# Reading an Interface One Substitution at a Time

The target is a putative restriction endonuclease domain-containing protein from Planctomycetaceae, and the binder is a minibinder of 67 residues.

Target sequence: MDDSAKYTADEFLDIRLELPDAGRWTELNQGKIINLDPPDIEHGTIVLNISKVLSVYLHKVNQGYACFDLGLLVRRNPDTVRFPAVSLFNSGKRFEETDKTVSERKPDAVIEIASTNPRRKSMTGHVEDYVSWGIDLIWVIDPDSREVLEYQPVKGSEVIGVQGKLTGKDVLPEFVMPVKDLFAEPDWW

Starting binder sequence: MREELLKKMEEAFDNSGDVKNDPKLQDYLQEMKDIVDDIPVTRDGSETLLDIFKQYIEKFKKQKKKK

In silico complex, binder last:
């Protein structure tokens, strides 16, 4: 059957709760609703590890905020909405929590986690959208390769191996995290 | 949404059985609470964190059963 219907971001958000699994882990790609794999324990481990470091950093600099799985309206006509694992804003008011909240404000950085093969395949398109929107720092964390793809607008992409470090560049001044620490397991594993 | 997430995390923790008294799991719950206080969540974010927490509890239970 030909599924040619195209949704605006508003239409997507209105029907999202009526989708299977209450629309959890869906996104909008040029008007088409896309299902993503649910996060797995490797995904969650990375989220926890980077969140602890971000939390300490944001308290120290007392500026900016992060948000988990915030919907981002990255492109219009047809609309595209992405939900990166972490969105970072280095200024402004904290994001208001709602089921239907999608930010039209561009984050200063985004963090994606390529936790499954389908999610990994989708990352090329996600990065293209973030680049076109003008996001200044993009990290795609790959638990299979234990590497991070880092993108900056002028410099382009760089792969940072497990022995390297993430640095916040101008977006998160003085932020540093060893890549290996992203994949650290609790000591009771 | 934050309050609801914290409540559901507490419920999952309280329903974890014998392992809820282990200091390591208690420390992990506190770490998650501290993160949720600092980083706002959306509905998807809340569901992700809750799923991760439940998976950690189940893994912790399995570790306690190993020889």
């Amino acid at each position: 059957m030909d599924d040619s219907a195209k949704y605006t971001a508003d239409e997507f958000l209105d029907i999202r709760l009526e989708l299977p699994d209450a629309g959890r882990w869906t996104e909008l790609n040029q008007g088409k609703i896309i299902n993503l794999d649910p996060p797995d324990i490797e995904h969650g481990t990375i989220v926890l590890n980077i969140s602890k470091v971000l939390s300490v950093y944001l308290h120290k600099v007392n500026q900016g905020y992060a948000c988990f799985d915030l919907g981002l309206l990255v492109r219009r006509n047809p609309d595209t909405v992405r939900f990166p694992a972490v969105s970072l804003f280095n200024s402004g008011k904290r994001f208001e929590e709602t089921d239907k909240t999608v930010s039209e404000r561009k984050p200063d950085a985004v963090i994606e986690i390529a936790s499954t093969n389908p999610r990994r395949k989708s990352m090329t398109g996600h990065v293209e959208d973030y680049v076109s929107w003008g996001i200044d720092l993009i990290w795609v964390i790959d638990p299979d390769s234990r590497e991070v793809l880092e993108y900056q607008p002028v410099k382009g992409s760089e792969v940072i191996g497990v022995q390297g470090k993430l640095t916040g560049k101008d977006v998160l001044p003085e932020f540093v995290m060893p890549v290996k620490d992203l994949f650290a397991e609790p000591d009771w594993w | 949404m934050r309050e609801e997430l914290l409540k559901k995390m507490e419920e999952a923790f309280d329903n974890s059985g014998d392992v809820k008294n282990d200091p390591k799991l208690q420390d992990y719950l506190q770490e998650m609470k501290d993160i949720v206080d600092d980083i706002p969540v959306t509905r998807d974010g809340s569901e992700t964190l809750l799923d991760i927490f439940k998976q950690y509890i189940e893994k912790f239970k399995k570790q306690k059963k190993k020889k």

Every structure and every outcome below is a computer prediction; none of it has been measured in the laboratory.

## 1. Round one: positions 40, 44, 47 and 59

Take four substitutions together: threonine in place of Pro40 in a loop, and, along the binder's third helix, glutamine in place of Asp44, aspartate in place of Glu47 and glutamate in place of Lys59. Do they improve binding, or are they a liability?

Prediction: neither; the set is neutral, and the starting design stays the current lead.

Pro40 pairs through its backbone with the target's Phe68 and rests on Arg94. Thr40 keeps that pairing, extends it to Ala66, and adds a side-chain hydrogen bond to the backbone of Arg94. Asp44 gives up a salt bridge with the target's Arg16, but Gln44 hydrogen-bonds to Arg16 and Asp69. Asp47 keeps the salt bridge with Arg24, while Glu59 loses Ile41 and holds on to Trp189. Gains and losses may simply offset each other.

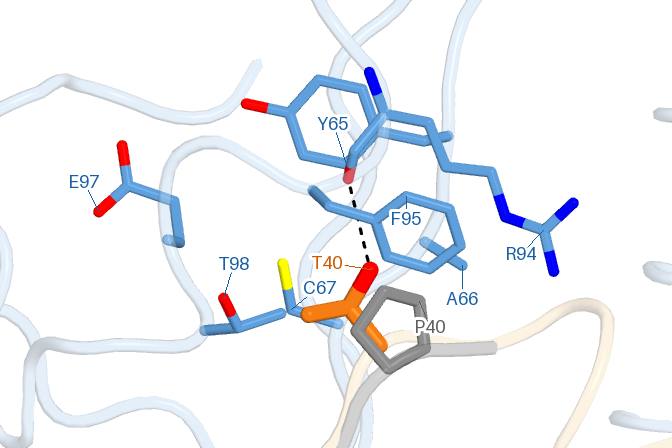
Threonine in place of Pro40, with the old side chain in gray, the new one in orange, and the target's Tyr65, Ala66, Cys67, Arg94, Phe95, Glu97 and Thr98 in blue. These views use one predicted model apiece and draw its polar contacts as dashes; the text counts only contacts that most of the models share.

## 2. Round two: position 63

I'm worried that isoleucine in place of Gln63, near the end of the third helix, might wreck binding. Should I be?

Prediction: no, it seems to leave binding alone. The current lead is unchanged.

Gln63 lies against the target's Trp189. Ile63 lies against both Trp188 and Trp189. A greasy side chain is at home beside tryptophan rings, yet the extra contact brings no predicted gain. One inference is that glutamine's longer chain already covers this edge well enough.

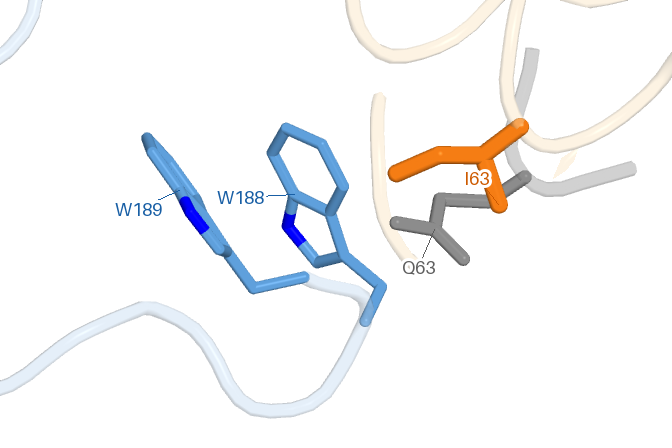
Isoleucine in place of Gln63, beside the target's Trp188 and Trp189.

## 3. Round three: position 44

Now glutamine in place of Asp44, by itself. Is this a worse binder than the current lead?

Prediction: no, it binds about the same, so Asp44 stays.

Asp44 forms a salt bridge with the target's Arg16. Gln44 carries no charge, but it still hydrogen-bonds to Arg16 and now also rests on Asp69 and Phe83. The likely reason for the tie is that a polar side chain can satisfy Arg16 with or without a full negative charge.

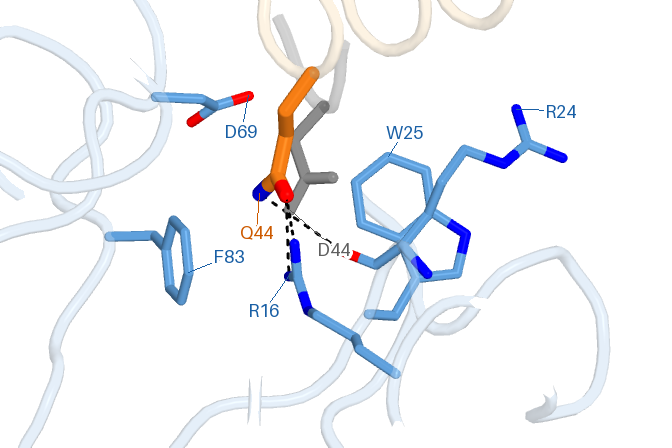
Glutamine in place of Asp44, near the target's Arg16, Arg24, Trp25, Asp69 and Phe83.

## 4. Round four: positions 38, 43, 55 and 60

Here are four more: asparagine in place of Asp38 at the end of the second helix, then proline in place of Arg43, leucine in place of Gln55 and tyrosine in place of Phe60, all on the third. Is this variant better, worse, or the same as the current lead?

Prediction: worse. None of the four is kept.

Asp38 hydrogen-bonds to the target's Ser55 and His59; Asn38 only touches Ser55. Arg43 bonds to the backbone of Ala22, and Pro43 reaches nothing steadily. Gln55 bonds to the backbone of Ile41, whereas Leu55 just grazes that residue. Tyr60 stays against Trp188, as Phe60 does. The set loses several polar contacts, which may be why it falls behind, but the round can't say which loss matters.

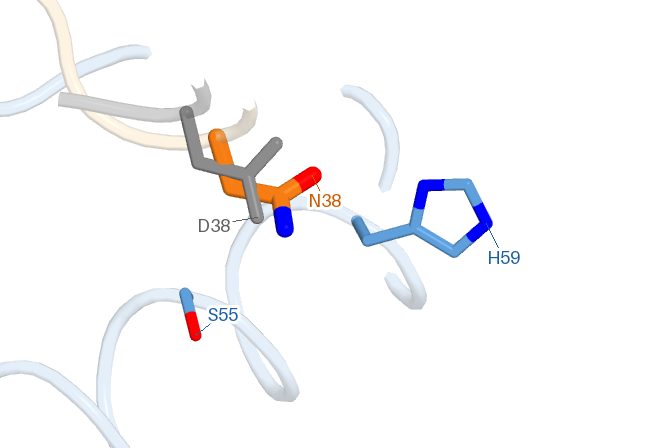
Asparagine in place of Asp38, near the target's Ser55 and His59.

## 5. Round five: position 38

Does glutamate in place of Asp38 improve binding, or is it a liability?

Prediction: neither; it's neutral, and Asp38 remains.

Asp38 hydrogen-bonds to the target's Ser55 and His59. Glu38, one carbon longer, loses those bonds but still lies against both residues, and its backbone picks up a hydrogen bond to Arg94. Since the negative charge and the packing both survive, the side-chain hydrogen bonds themselves may be worth little here.

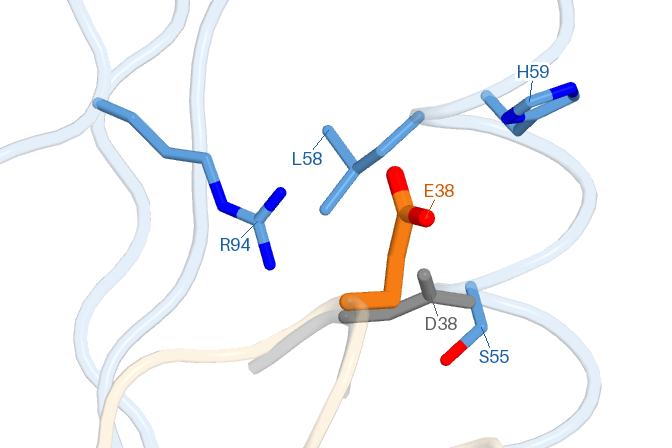
Glutamate in place of Asp38, near the target's Ser55, Leu58, His59 and Arg94.

## 6. Round six: position 47

Should we worry that glutamine in place of Glu47, on the third helix, will wreck binding?

Prediction: no, binding is about unchanged. Glu47 stays in the current lead.

Glu47 forms a salt bridge with the target's Arg24. Gln47 can't, having no charge, but it still rests on Arg24 and reaches Trp25 as well. The inference is that contact along the arginine makes up for the missing charge pair.

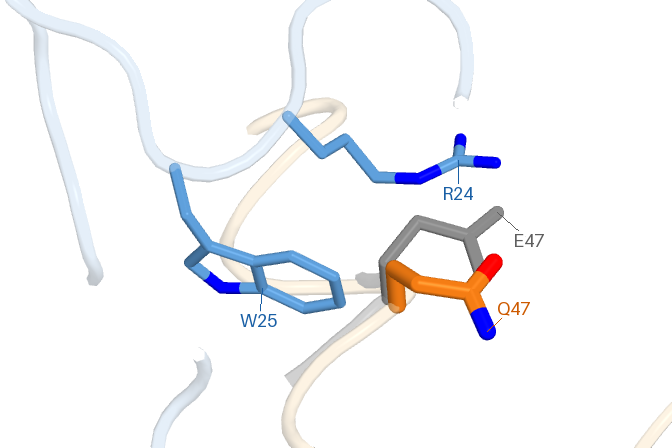
Glutamine in place of Glu47, near the target's Arg24 and Trp25.

## 7. Round seven: position 40

Back to the loop, with aspartate in place of Pro40 as the only change. Is the result a worse binder than the current lead?

Prediction: no, it binds far better. Asp40 is carried forward in a new current lead.

Pro40 offers backbone pairing with the target's Phe68 and some contact with Arg94. Asp40 pairs with both Ala66 and Phe68, forms a salt bridge with Arg94, and hydrogen-bonds through its side chain to the backbone of Phe95. It also touches Cys67 and Phe95. The likely reason is charge: a negative side chain now faces a positive arginine, where proline has nothing to offer it.

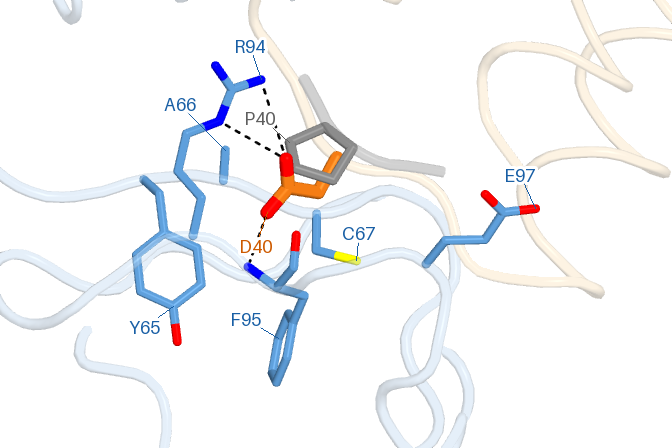
Aspartate in place of Pro40, near the target's Tyr65, Ala66, Cys67, Arg94, Phe95 and Glu97.

## 8. Round eight: position 55

Next comes isoleucine in place of Gln55, midway along the third helix. Better, worse, or the same as the current lead?

Prediction: worse. Gln55 is retained.

In the current lead, Gln55 hydrogen-bonds through its side chain to the backbone of the target's Pro39 and Ile41, and it rests on the target's own Asp40. Ile55 keeps only contact with Ile41. An isoleucine side chain can't hydrogen-bond, so the exposed backbone probably goes unsatisfied.

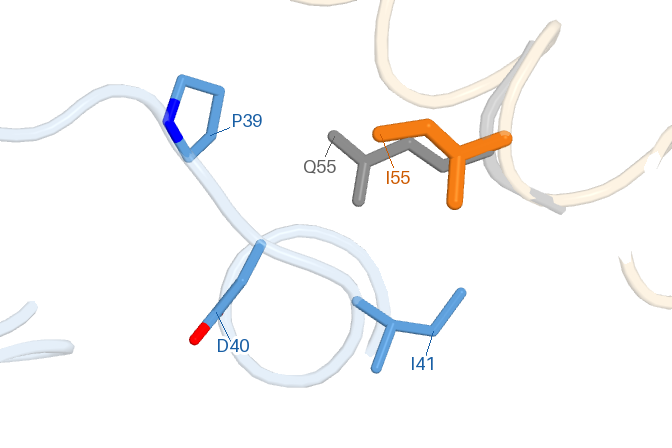
Isoleucine in place of Gln55, near the target's Pro39, Asp40 and Ile41.

## 9. Round nine: positions 39, 40, 47 and 60

Consider methionine in place of Ile39 and glutamate in place of Asp40, neighbors in the loop, with isoleucine in place of Glu47 and tyrosine in place of Phe60 on the third helix. Do they improve binding, or are they a liability?

Prediction: they're a serious liability, with binding far worse. The current lead stands.

Ile39 sits among the target's Ser51, Ala66, Cys67 and Phe68; Met39 keeps only Ala66 and Phe68. Glu40 preserves the salt bridge with Arg94 but loses the side-chain bond to the backbone of Phe95. Ile47 still touches Arg24, and Tyr60 still touches Trp188. The poorer fit in the loop is a plausible reason, though the four changes can't be separated.

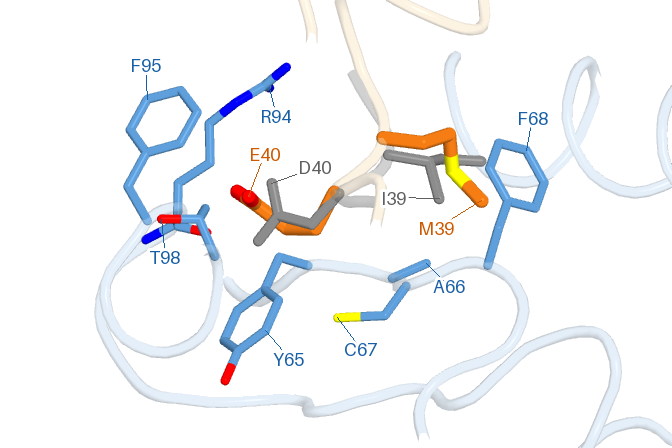
Methionine in place of Ile39 and glutamate in place of Asp40, near the target's Tyr65, Ala66, Cys67, Phe68, Arg94, Phe95 and Thr98.

## 10. Round ten: position 51

Could histidine in place of Asp51, on the third helix, wreck binding?

Prediction: no, it should enhance it. His51 joins Asp40 in the new current lead.

Asp51 only touches the target's Trp25. His51 rests on Trp25 and Pro39, and its side chain hydrogen-bonds to the backbone of Pro39. Elsewhere Gln55 lets go of the backbone of Ile41, so the gain isn't free. A reasonable inference is that a larger, aromatic side chain suits a surface made of tryptophan and proline better than a small charged one.

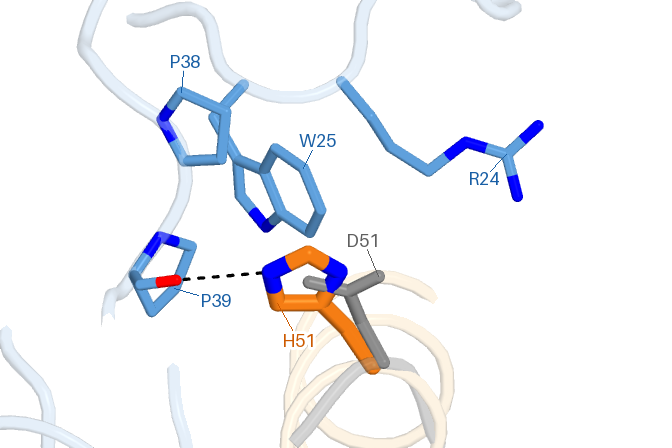
Histidine in place of Asp51, near the target's Arg24, Trp25, Pro38 and Pro39.

## 11. Round eleven: position 44

Glutamine in place of Asp44 returns, now on the improved background. Is it a worse binder than the current lead?

Prediction: no, it's about the same. Asp44 stays once more.

The salt bridge with the target's Arg16 gives way to a hydrogen bond, and Gln44 adds another to the backbone of Arg24 while resting on Asp69 and Phe83. As before, polar contact seems to stand in for charge.

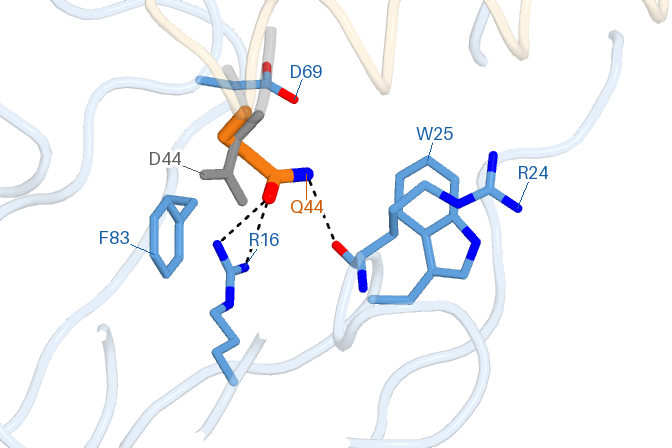
Glutamine in place of Asp44, near the target's Arg16, Arg24, Trp25, Asp69 and Phe83.

## 12. Round twelve: positions 36, 42, 59 and 63

Now glutamate in place of Val36 on the second helix, valine in place of Thr42 in the loop, and asparagine in place of Lys59 and aspartate in place of Gln63 on the third helix. Better, worse, or the same?

Prediction: far worse. All four are dropped.

Val36 merely grazes the target's Arg94, and Glu36 makes no steady contact. Val42 keeps Leu70 and gains Phe95. Asn59 loses Ile41 but keeps Trp189; Asp63 loses Trp189 but keeps Trp188. These changes look too modest for so large a drop, so the contacts don't really explain it, and no single substitution can be blamed.

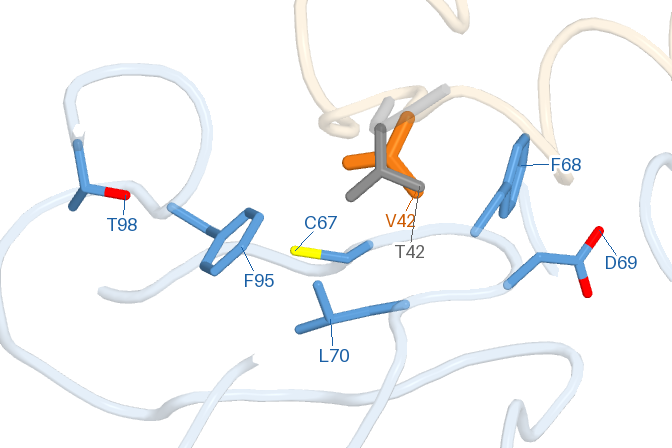
Valine in place of Thr42, near the target's Cys67, Phe68, Asp69, Leu70, Phe95 and Thr98.

## 13. Round thirteen: position 43

Does proline in place of Arg43, near the start of the third helix, improve binding, or is it a liability?

Prediction: neither; it's neutral. Arg43 stays.

Arg43 hydrogen-bonds to the backbone of the target's Ala22 and rests on Asp99, but it also sits close to Arg16, another positive charge. Pro43 only grazes Arg24. Losing the bond and losing the repulsion may cancel out.

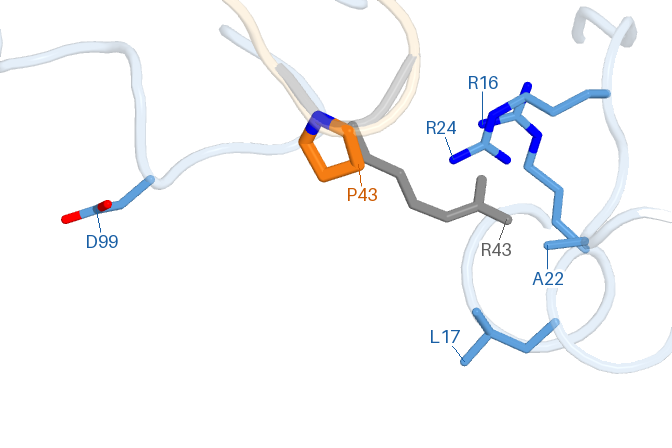
Proline in place of Arg43, near the target's Arg16, Leu17, Ala22, Arg24 and Asp99.

## 14. Round fourteen: positions 43, 47, 49 and 55

Four substitutions on the third helix: glutamine in place of Arg43, alanine in place of Glu47, phenylalanine in place of Leu49 and aspartate in place of Gln55. Should we be worried?

Prediction: yes, binding is expected to worsen. The current lead holds.

Gln43 loses the bond to the backbone of the target's Ala22. Ala47 touches Arg24 but can't form Glu47's salt bridge. Phe49 keeps Phe68 and adds Val47. Asp55 just grazes Pro39 and Ile41, without Gln55's hydrogen bond to the backbone of Pro39. Shorter side chains at 47 and 55 may reach too little, though the set hides each one's share.

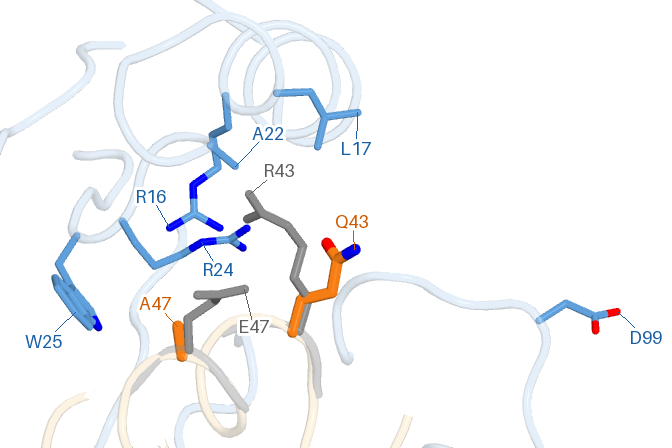
Glutamine in place of Arg43 and alanine in place of Glu47, near the target's Arg16, Leu17, Ala22, Arg24, Trp25 and Asp99.

## 15. Round fifteen: positions 28, 47, 56 and 63

Try leucine in place of Tyr28 on the second helix, with aspartate in place of Glu47, phenylalanine in place of Tyr56 and arginine in place of Gln63 on the third. Is this a worse binder than the current lead?

Prediction: no, it binds better. All four are carried forward into a new current lead.

Tyr28 touches the target's Leu48; Leu28 touches Leu48 and Trp188. Tyr56 lies on Pro186, Trp188 and Trp189, while Phe56 settles against Ile41, Gly44, Leu48 and Trp189. Asp47 keeps the salt bridge with Arg24, and Arg63 barely meets Trp189. Removing two hydroxyl groups from a largely nonpolar patch may help, but the credit belongs to the set.

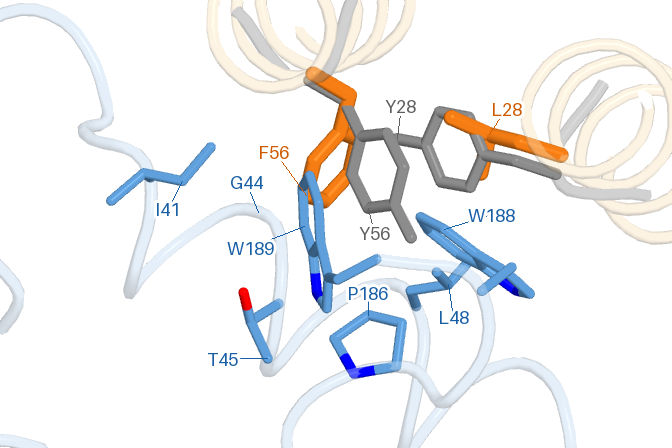
Leucine in place of Tyr28 and phenylalanine in place of Tyr56, near the target's Ile41, Gly44, Thr45, Leu48, Pro186, Trp188 and Trp189.

## 16. Round sixteen: position 38

What about glutamine in place of Asp38: better, worse, or the same as the current lead?

Prediction: the same. Asp38 stays.

Gln38 loses the side-chain hydrogen bonds to the target's Ser55 and His59, yet lies against both and reaches Leu58, and its backbone bonds to Arg94. Kept packing may again offset lost hydrogen bonds, this time without the charge.

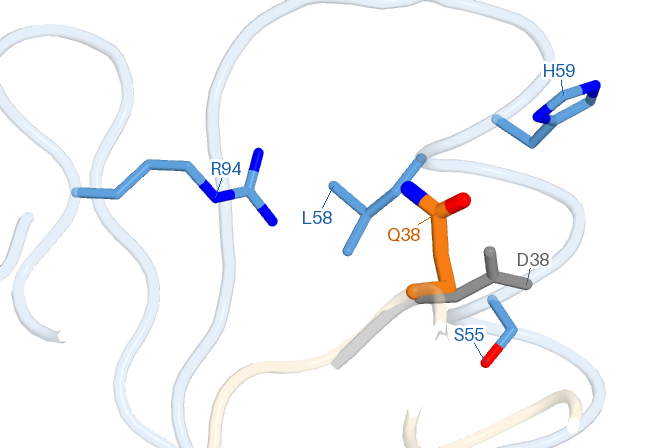
Glutamine in place of Asp38, near the target's Ser55, Leu58, His59 and Arg94.

## 17. Round seventeen: position 43

Proline in place of Arg43 comes back on the newer background. Does it improve binding, or is it a liability?

Prediction: neither; it's neutral again, and Arg43 remains.

Arg43 bonds to the backbone of the target's Ala22 but now crowds two like charges, Arg16 and Arg24. Pro43 gives up all of that and rests on Thr101. The same trade, a lost bond against relieved repulsion, fits here too.

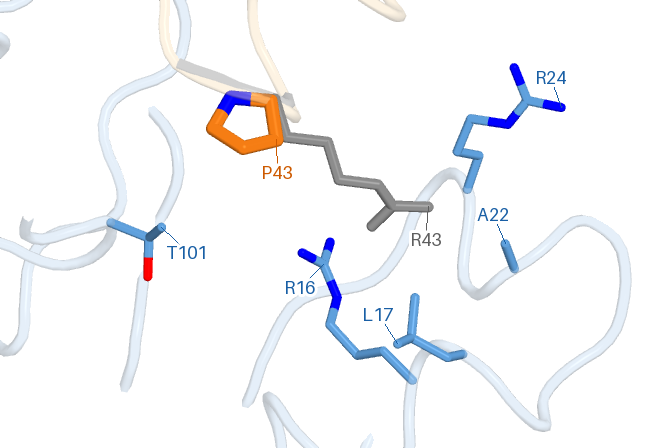
Proline in place of Arg43, near the target's Arg16, Leu17, Ala22, Arg24 and Thr101.

## 18. Round eighteen: positions 2, 28, 31 and 35

Take glutamate in place of Arg2 on the first helix, and lysine in place of Leu28, lysine in place of Glu31 and arginine in place of Ile35 on the second. Might these wreck binding?

Prediction: yes, binding is far worse. None is kept.

Position 2 has no steady contact before or after. Leu28 leaves the target's Leu48 and Trp188, and Lys28 meets Trp189 instead. Glu31 loses its salt bridge with Lys52. Ile35 leaves Ser51 and Phe68, and Arg35 lands beside Lys52, positive against positive. Charge placed where greasy contact was, plus that repulsion, is the likely reason, though the shares stay unknown.

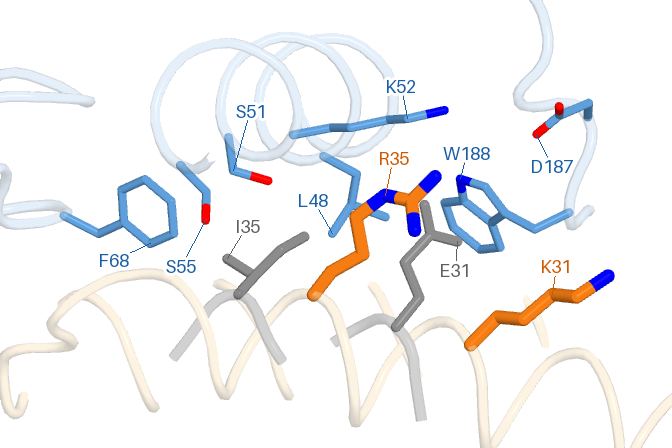
Lysine in place of Glu31 and arginine in place of Ile35, near the target's Leu48, Ser51, Lys52, Ser55, Phe68, Asp187 and Trp188.

## The design that remains

The overall best is the lead from round fifteen, predicted to bind far better than the starting design. It carries Leu28, Asp40, Asp47, His51, Phe56 and Arg63.

Final binder sequence: MREELLKKMEEAFDNSGDVKNDPKLQDLLQEMKDIVDDIDVTRDGSDTLLHIFKQFIEKFKKRKKKK

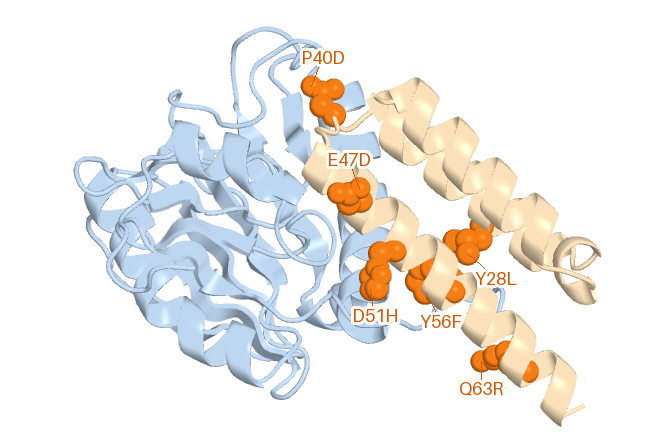
The whole final complex, with the target in pale blue, the binder in pale orange, and the side chains that differ from the start as orange spheres.

## What this target wants from a binder

The predictions favor a negative loop residue at binder position 40, facing the target's Arg94. Aspartate there gives the clearest gain; glutamate appears only in a failing set, so it remains in doubt.

On the third helix, they favor histidine at 51, against Trp25 and Pro39, and glutamine at 55, bonding to the target's backbone. Isoleucine at 55 is worse by itself, and leucine and aspartate there appear only in losing sets.

The patch around Leu48, Trp188 and Trp189 seems to want nonpolar side chains: Leu28 and Phe56 arrive together in a winning set. Ile35 belongs against Ser51 and Phe68, and Glu31 opposite Lys52. Adding positive charge across this helix goes with a large predicted loss, though only as a set.

Other positions are forgiving. Asp44 can be glutamine, Arg43 can be proline, and Asp38 can be glutamate or glutamine. At 47, near Arg24, glutamate and glutamine score alike, and aspartate keeps the salt bridge; alanine and isoleucine appear only in losing sets.

So the predictions favor matching charge to the target's arginines and lysine, giving its exposed backbone a hydrogen-bonding partner, and keeping greasy surfaces greasy. They advise against placing positive charge beside Lys52, or trading Gln55 for a side chain that can't hydrogen-bond.